Target, a parvulin-like peptidyl-prolyl isomerase (PPIase), or possibly one domain of it: MADKIKASHILIATADGERSRSQLSAEDAEAKIKELKEELDNGADFGELAKANSDCPSGADGGDLGFFGPNDMVPSFGAAAFKLEKGEASDVVKTSFGFHLILRTG

Starting nanobody: QVQLVETGGGLVQPGGSLRLSCTASGFDLNYNVMTWYRQAPGKQRELVAVIFISSGRTNYTDSVRGRFTISRDNTKNMVYLQMNSLKPEDTAVYYCNVELGPSWGQGTQVTVSS

The predicted pose of the binder on its target:
Amino acid sequence: MADKIKASHILIATADGERSRSQLSAEDAEAKIKELKEELDNGADFGELAKANSDCPSGADGGDLGFFGPNDMVPSFGAAAFKLEKGEASDVVKTSFGFHLILRTG
Amino acid sequence: QVQLVETGGGLVQPGGSLRLSCTASGFDLNYNVMTWYRQAPGKQRELVAVIFISSGRTNYTDSVRGRFTISRDNTKNMVYLQMNSLKPEDTAVYYCNVELGPSWGQGTQVTVSS
Repeated sequence: MADKIKASHILIATADGERSRSQLSAEDAEAKIKELKEELDNGADFGELAKANSDCPSGADGGDLGFFGPNDMVPSFGAAAFKLEKGEASDVVKTSFGFHLILRTG
Repeated sequence: QVQLVETGGGLVQPGGSLRLSCTASGFDLNYNVMTWYRQAPGKQRELVAVIFISSGRTNYTDSVRGRFTISRDNTKNMVYLQMNSLKPEDTAVYYCNVELGPSWGQGTQVTVSS
């Protein structure tokens, strides 16, 4: 049976990303998400960063995606999320939507 | 496979109502975020309404606030968009979506015309 995890994420969308309303080039979006990764590594709260910066609707709820299985999201997101330990945040993850940070919470 | 199918659209006069349905299959009902988007002719898709499953919170784009209501029925694996007081500018193809989920489906056409 496939296991499920709980995770939150932050998306910085690119102009050419799926379902994007962003004007950011891939270079600018990548720079932004790296800046957020530095803030996270320096102790910033993941949920607050999501509320302030995420281009996804989940950002308003701290980036919370709830529980999901390995095939419920786009493949690159799922692969990165399922490598995380509970409590661990990812490095920058690229998907067809743009650039992400992922925090496994369950 | 994760699939979303939209139904319930149609032709309606200004001031009328429609209820759209989104049927989800192949994914976990624990998804935190489900949304409705719409695309009017010649425009980009825009977010219309969102429901945060775990909290029950909802949010809406300003142009529909007070007129549209997003809701969910976990027992039927469905999400709804109740649209009241419809206006010509609500004319669009409506799509439901799960954040980071499958590509856009066929959508359902809503046309508001006298």

The site on the target includes a pocket lined by His9, Met73, Phe77, Phe97 and His100, the neighbouring Cys56–Asp61 stretch, a strand running through Leu65–Phe68, and charged residues such as Lys4, Arg19 and Asp72. The nanobody reaches it mainly through its three binding loops, CDR1, CDR2 and CDR3.

Numbering is sequential along each chain rather than by an antibody scheme, and all mutations are in the binder. Every structure and change in binding here is computed, not measured. Each trial modifies the running best, initially the starting nanobody.

## Trial 1

Problem: What does p.Glu99Asn/p.Leu100Phe in CDR3 do?

Solution: Predicted binding is much weaker. Binder Glu99 originally hydrogen-bonds to target His9 and Ser58, while Leu100 sits in the pocket. The variant cannot be placed reliably, so either the shorter, uncharged asparagine or the bulkier ring could be responsible.

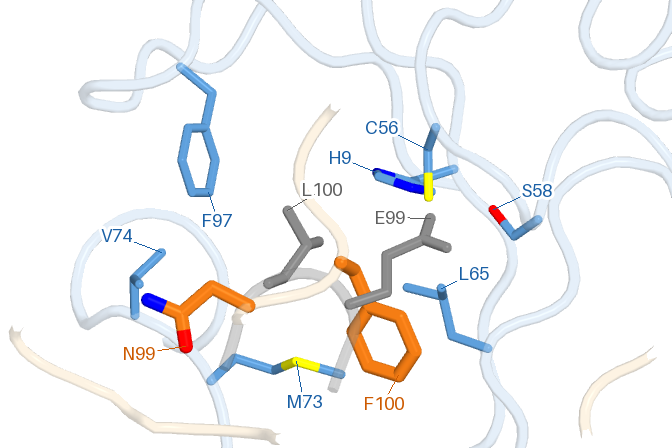
Close-up of p.Glu99Asn/p.Leu100Phe near target His9, Ser58 and Phe97, with old side chains gray, new ones orange and target residues blue. Throughout, dashed lines are the polar contacts of just the one model drawn; the text follows the consensus of the predictions, so the two can differ.

## Trial 2

Problem: How does p.Glu99Asp fare alone?

Solution: It is predicted to bind worse, and its position on the target is uncertain. Aspartate keeps the charge but is one carbon shorter, suggesting that reach toward target His9 and Ser58 matters.

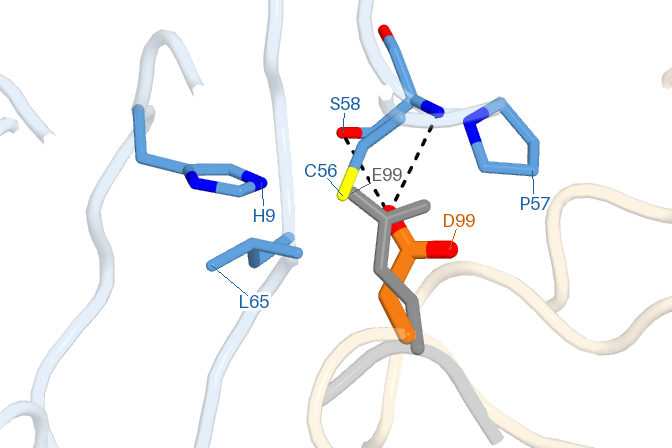
p.Glu99Asp with target His9, Cys56 and Ser58.

## Trial 3

Problem: What follows from p.Asn32Ile/p.Phe52Asn, in CDR1 and CDR2?

Solution: Predicted affinity decreases. Binder Ile32 lies against target Leu65, Phe68 and Met73 but lacks asparagine's hydrogen bonds to the Asp64 and Leu65 backbone. Binder Asn52 bonds to the Asp64 backbone but gives up phenylalanine's contact with Pro57, Ser58 and Asp61. Either exchange could be costly.

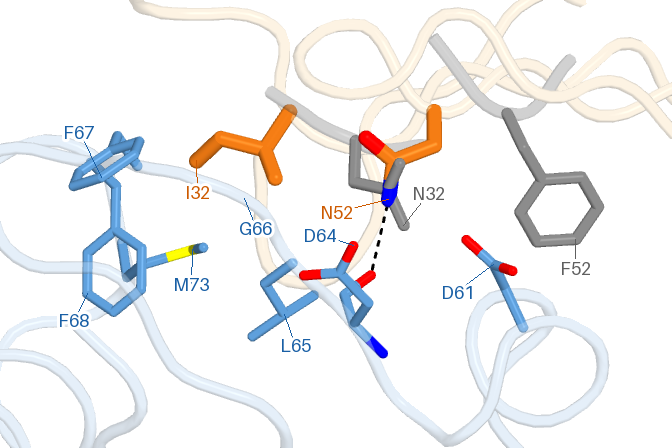
p.Asn32Ile/p.Phe52Asn with target Asp61, Asp64, Leu65 and Phe68.

## Trial 4

Problem: What is the effect of p.Asn32Arg/p.Glu99Asp, in CDR1 and CDR3?

Solution: The variant is a much poorer predicted binder, with no dependable structure. The drop exceeds that for p.Glu99Asp alone, so long, charged arginine probably adds a penalty where compact asparagine met the target's backbone.

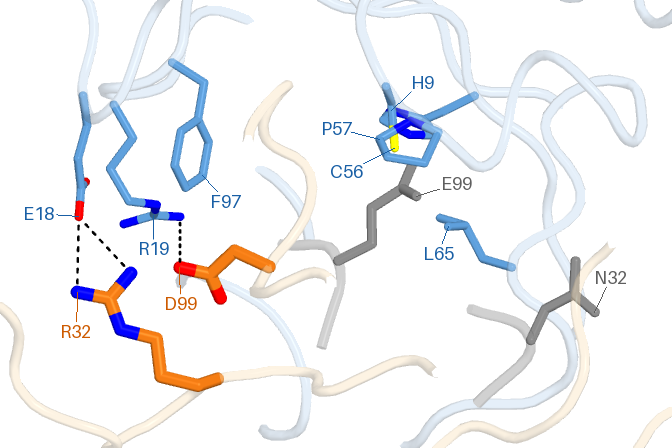
p.Asn32Arg/p.Glu99Asp with target His9, Arg19 and Leu65.

## Trial 5

Problem: How does CDR3 respond to p.Glu99Tyr/p.Gly101Glu?

Solution: Predicted affinity decreases sharply. No trustworthy arrangement emerges. Tyrosine may crowd the space by target His9, or glutamate may restrict the flexible glycine position, whose backbone bonded to target Arg19.

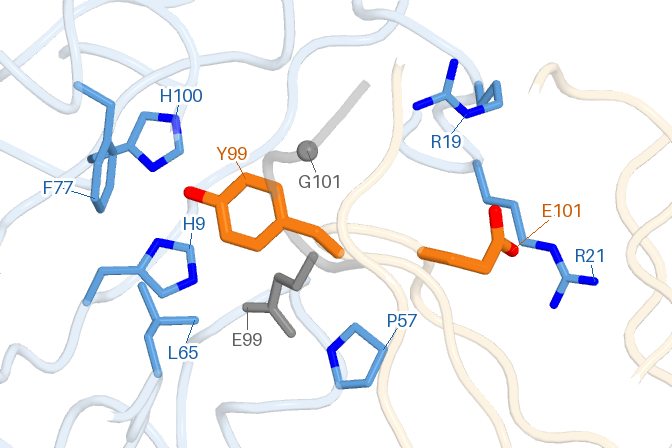
p.Glu99Tyr/p.Gly101Glu with target His9, Arg19 and Arg21.

## Trial 6

Problem: What happens with p.Phe27Tyr/p.Tyr31Pro in CDR1?

Solution: The pair is predicted to be neutral and is not kept. Binder position 27 only grazes the target in either form. Pro31 loses tyrosine's contacts with target Phe68 and Asp72, but new hydrogen bonds from binder Asn32 and Ser54 to target Asp61 may compensate.

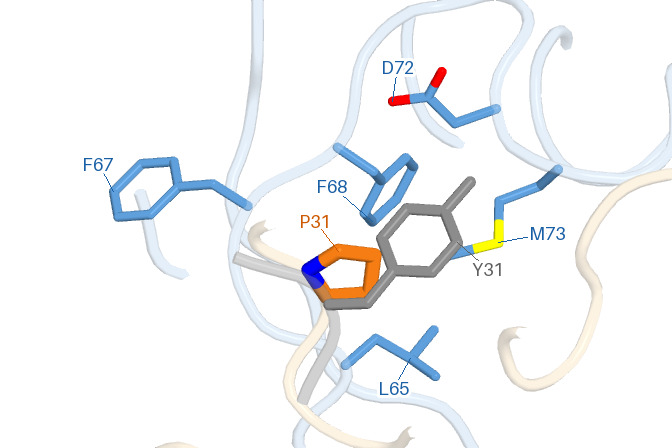
p.Tyr31Pro with target Leu65, Phe67, Phe68 and Asp72.

## Trial 7

Problem: What does p.Asn30Phe in CDR1 do?

Solution: It is predicted to be deleterious. Binder Asn30 only brushes target Gly66 and Phe67, whereas phenylalanine rests against Lys4. The contacts do not explain the decline, though a hydrophobic ring may suit this charged edge poorly.

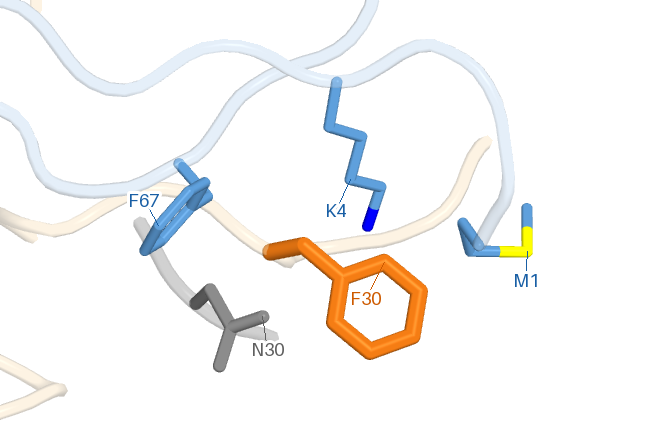
p.Asn30Phe with target Met1, Lys4 and Phe67.

## Trial 8

Problem: How does p.Leu100Ile in CDR3 compare?

Solution: Predicted binding is about the same, and leucine stays. Isoleucine, similarly sized and hydrophobic, touches the same pocket residues and keeps the backbone bond to target Val74. Binder Glu99 loses its hydrogen bonds to target His9 and Ser58, so those bonds alone may not explain that position's sensitivity.

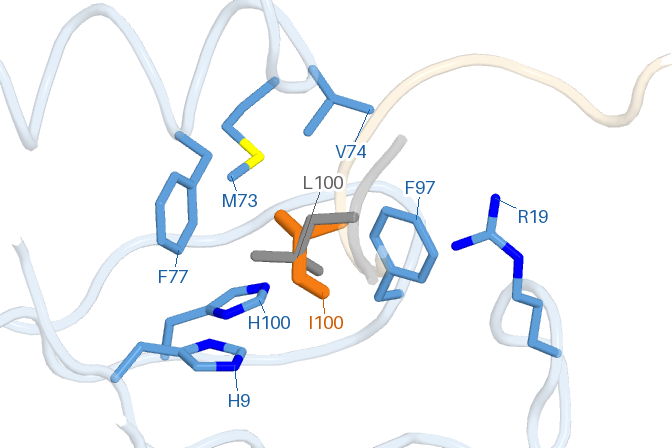
p.Leu100Ile with target His9, Met73, Val74, Phe77, Phe97 and His100.

## Trial 9

Problem: What comes of p.Tyr31Leu/p.Glu99Asp, in CDR1 and CDR3?

Solution: This variant is predicted to bind far worse, and its docking is unresolved. Losing the ring that met target Phe68 and Asp72 may compound the cost of Asp99, although trial 6 tolerates its loss in another setting.

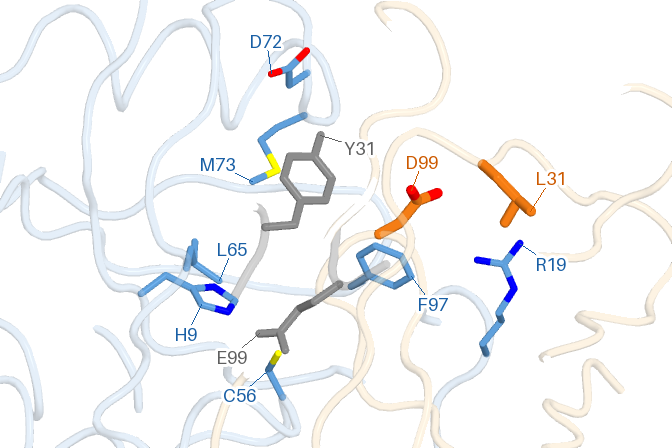
p.Tyr31Leu/p.Glu99Asp with target His9, Asp72 and Met73.

## Trial 10

Problem: What is the effect of p.Val33Thr in CDR1?

Solution: Predicted binding is much weaker, with no reliable placement. Binder Val33 nestles against target Ser58. Threonine has nearly the same shape but swaps a methyl for a hydroxyl, which suggests this spot needs a nonpolar surface.

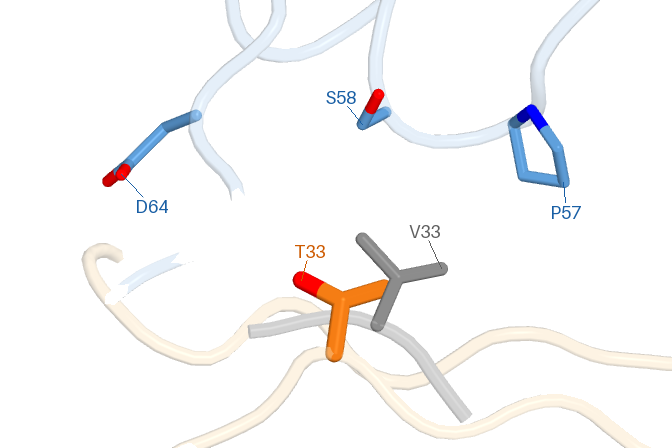
p.Val33Thr with target Pro57, Ser58 and Asp64.

## Trial 11

Problem: What happens with p.Pro102Ala in CDR3?

Solution: Predicted affinity increases, and the variant becomes the running best. Binder Pro102 made a backbone bond to target Arg19; alanine instead bonds to the Asp72 backbone and touches Met73. Unlike proline, it has a backbone NH to donate and allows more flexibility, which plausibly lets the loop resettle. Binder Asn30 also gains a backbone bond to target Phe67, and Asn32 a hydrogen bond to Asp61.

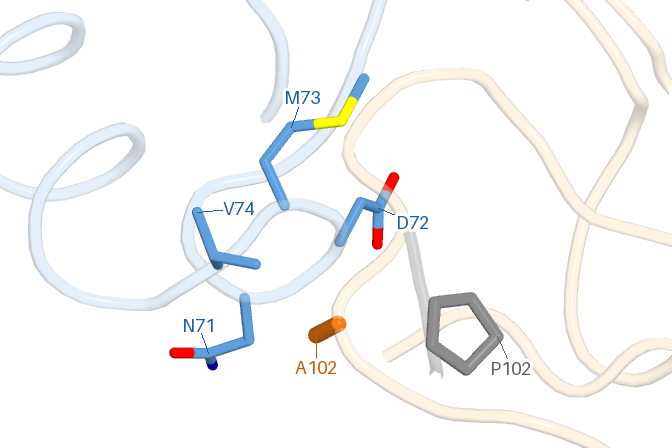
p.Pro102Ala with target Asn71, Asp72, Met73 and Val74.

## Trial 12

Problem: With Ala102 in place, how does p.Asn32Tyr in CDR1 fare?

Solution: It is predicted to be strongly deleterious. Binder Asn32 hydrogen-bonds to target Asp61, Asp64 and Leu65, while tyrosine meets Asp72 instead. Binder Asn30 and Tyr31 lose contacts too, suggesting that the large ring displaces CDR1 from the target's strand.

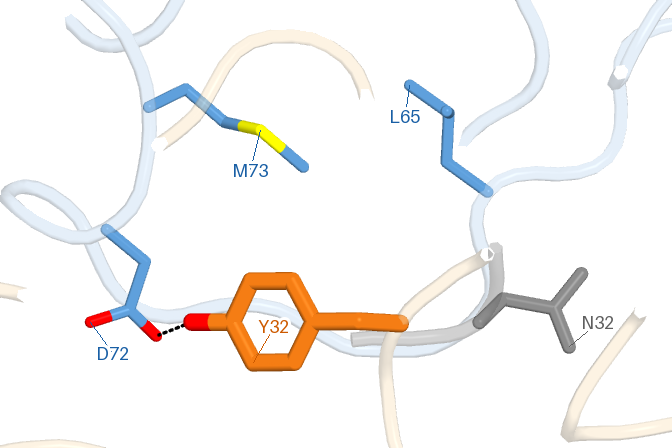
p.Asn32Tyr with target Leu65, Asp72 and Met73, the old binder superimposed on the new pose.

## Trial 13

Problem: What follows from p.Asn32His/p.Arg57Phe, in CDR1 and CDR2?

Solution: The result is a far poorer predicted binder whose orientation is uncertain. Histidine may not reproduce asparagine's hydrogen bonds, and phenylalanine cannot form binder Arg57's salt bridge with target Asp61. Their effects cannot be separated.

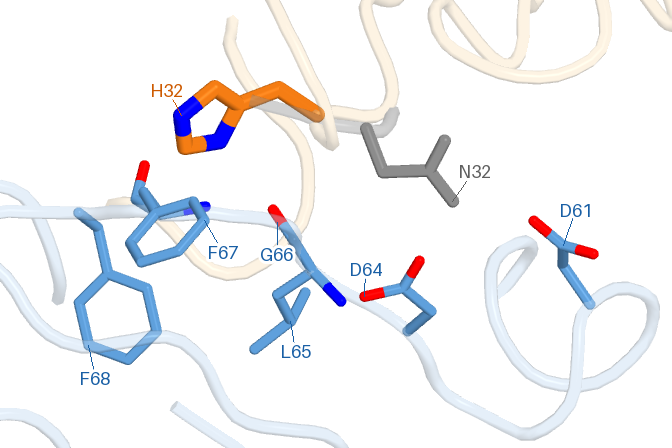
p.Asn32His with target Asp61, Asp64 and Leu65, the variant superimposed on the earlier design's pose.

## Trial 14

Problem: What does p.Asn32Leu/p.Glu99Phe do, in CDR1 and CDR3?

Solution: Predicted affinity decreases greatly, and no credible complex emerges. Both mutations put hydrophobic side chains where polar ones made hydrogen bonds, probably leaving target groups around Asp64 and Ser58 without partners.

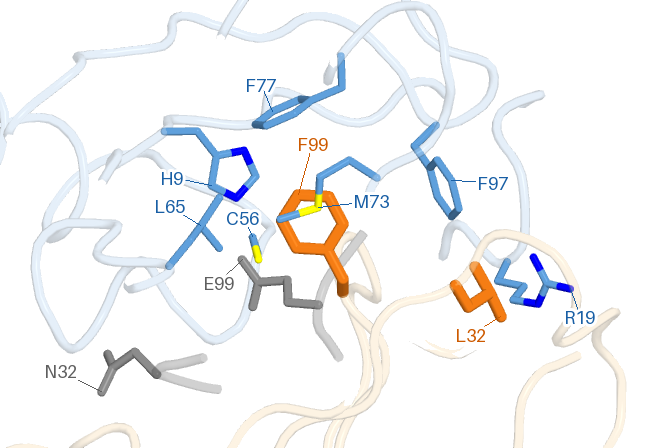
p.Asn32Leu/p.Glu99Phe with target His9, Cys56, Leu65 and Met73.

## Trial 15

Problem: How does p.Asn30Asp/p.Phe52Leu, in CDR1 and CDR2, compare?

Solution: It is a better predicted binder, and both mutations join Ala102 in the running best. Binder Asp30 keeps the backbone bond to target Phe67, packs against that residue and adds a salt bridge to positively charged Lys4. The smaller Leu52 preserves contact with target Pro57 and Asp61, while binder Ser55 gains a hydrogen bond to Asp61. Either mutation, or both, could supply the gain.

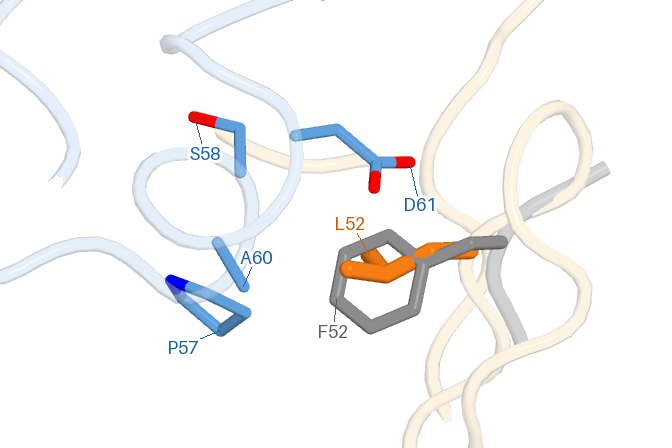
p.Phe52Leu with target Pro57, Ser58, Ala60 and Asp61.

## Trial 16

Problem: What is the effect of p.Asp30Asn/p.Glu99Asp, in CDR1 and CDR3?

Solution: Predicted binding is far weaker. Binder Asn30 loses the salt bridge to target Lys4. Asp99 touches only target Leu65, no longer reaching His9, Cys56 or Ser58. This fits the reach argument from trial 2, but both losses may contribute.

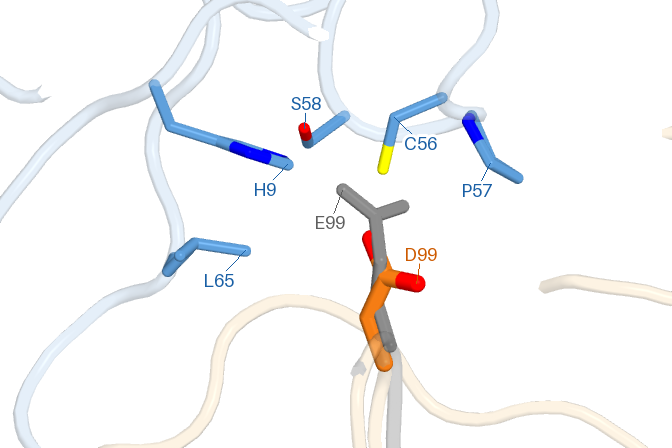
p.Glu99Asp with target His9, Cys56, Ser58 and Leu65.

## Trial 17

Problem: What comes of p.Asp30Glu/p.Gly101Ile, in CDR1 and CDR3?

Solution: The pair is predicted to bind worse. Binder Glu30 retains aspartate's contacts with target Lys4 and Phe67. Ile101 makes a backbone bond to target Arg19, where glycine had only skimmed Asp72–Val74. However, binder Val98 loses target Met73 and Glu99 loses its bond to His9. Branched isoleucine may distort CDR3, though neither mutation is tested alone.

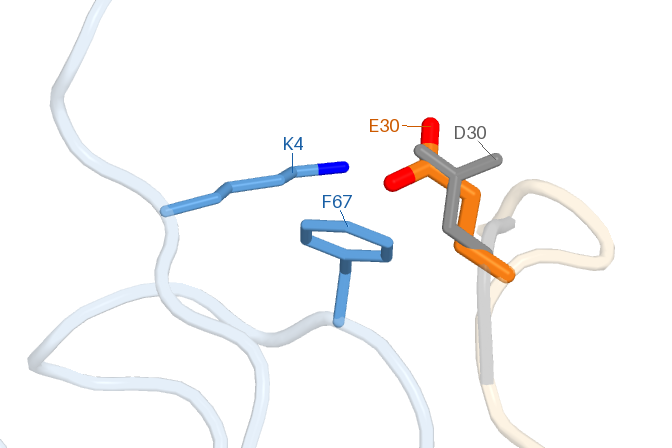
p.Asp30Glu with target Lys4 and Phe67.

## What the target wants

The overall best comes from trial 15 and carries p.Asn30Asp/p.Phe52Leu/p.Pro102Ala. It is predicted to bind much better than the starting nanobody, with a confidently modelled interface.

Final sequence: QVQLVETGGGLVQPGGSLRLSCTASGFDLDYNVMTWYRQAPGKQRELVAVILISSGRTNYTDSVRGRFTISRDNTKNMVYLQMNSLKPEDTAVYYCNVELGASWGQGTQVTVSS

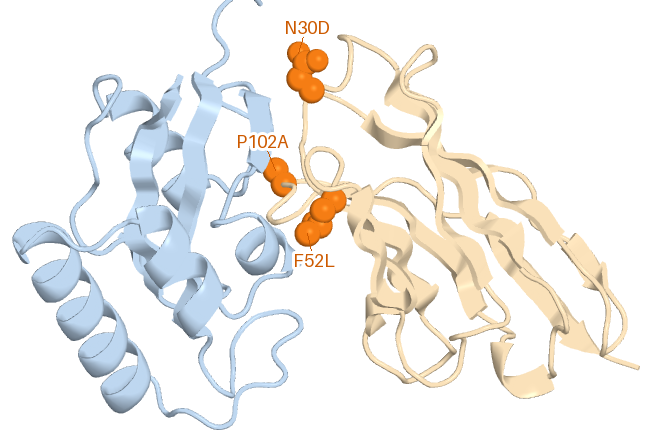
The whole final complex, with the target pale blue, the binder pale orange and side chains that differ from the start as orange spheres.

In CDR3, the predictions favor glutamate at binder position 99, long enough to reach target His9 and Ser58, and leucine or isoleucine at 100 to fill the hydrophobic pocket. Alanine is preferred to proline at 102, beside target Asp72 and Met73. Glycine remains the safest choice at 101, though its replacements are tested only in pairs.

In CDR1, they favor compact, polar Asn32 along target Asp61, Asp64 and Leu65, and nonpolar Val33 against Ser58. Binder Asp30 facing target Lys4 and, in CDR2, Leu52 against target Pro57 are favored as a pair. Binder Ser54 and Ser55 offer hydroxyls to target Asp61, while Tyr31 appears more replaceable.

The predictions argue against shortening Glu99, putting a bulky side chain at 32, making position 33 polar or placing phenylalanine at 30. Even a substitution that preserves charge or shape can weaken predicted binding at this site.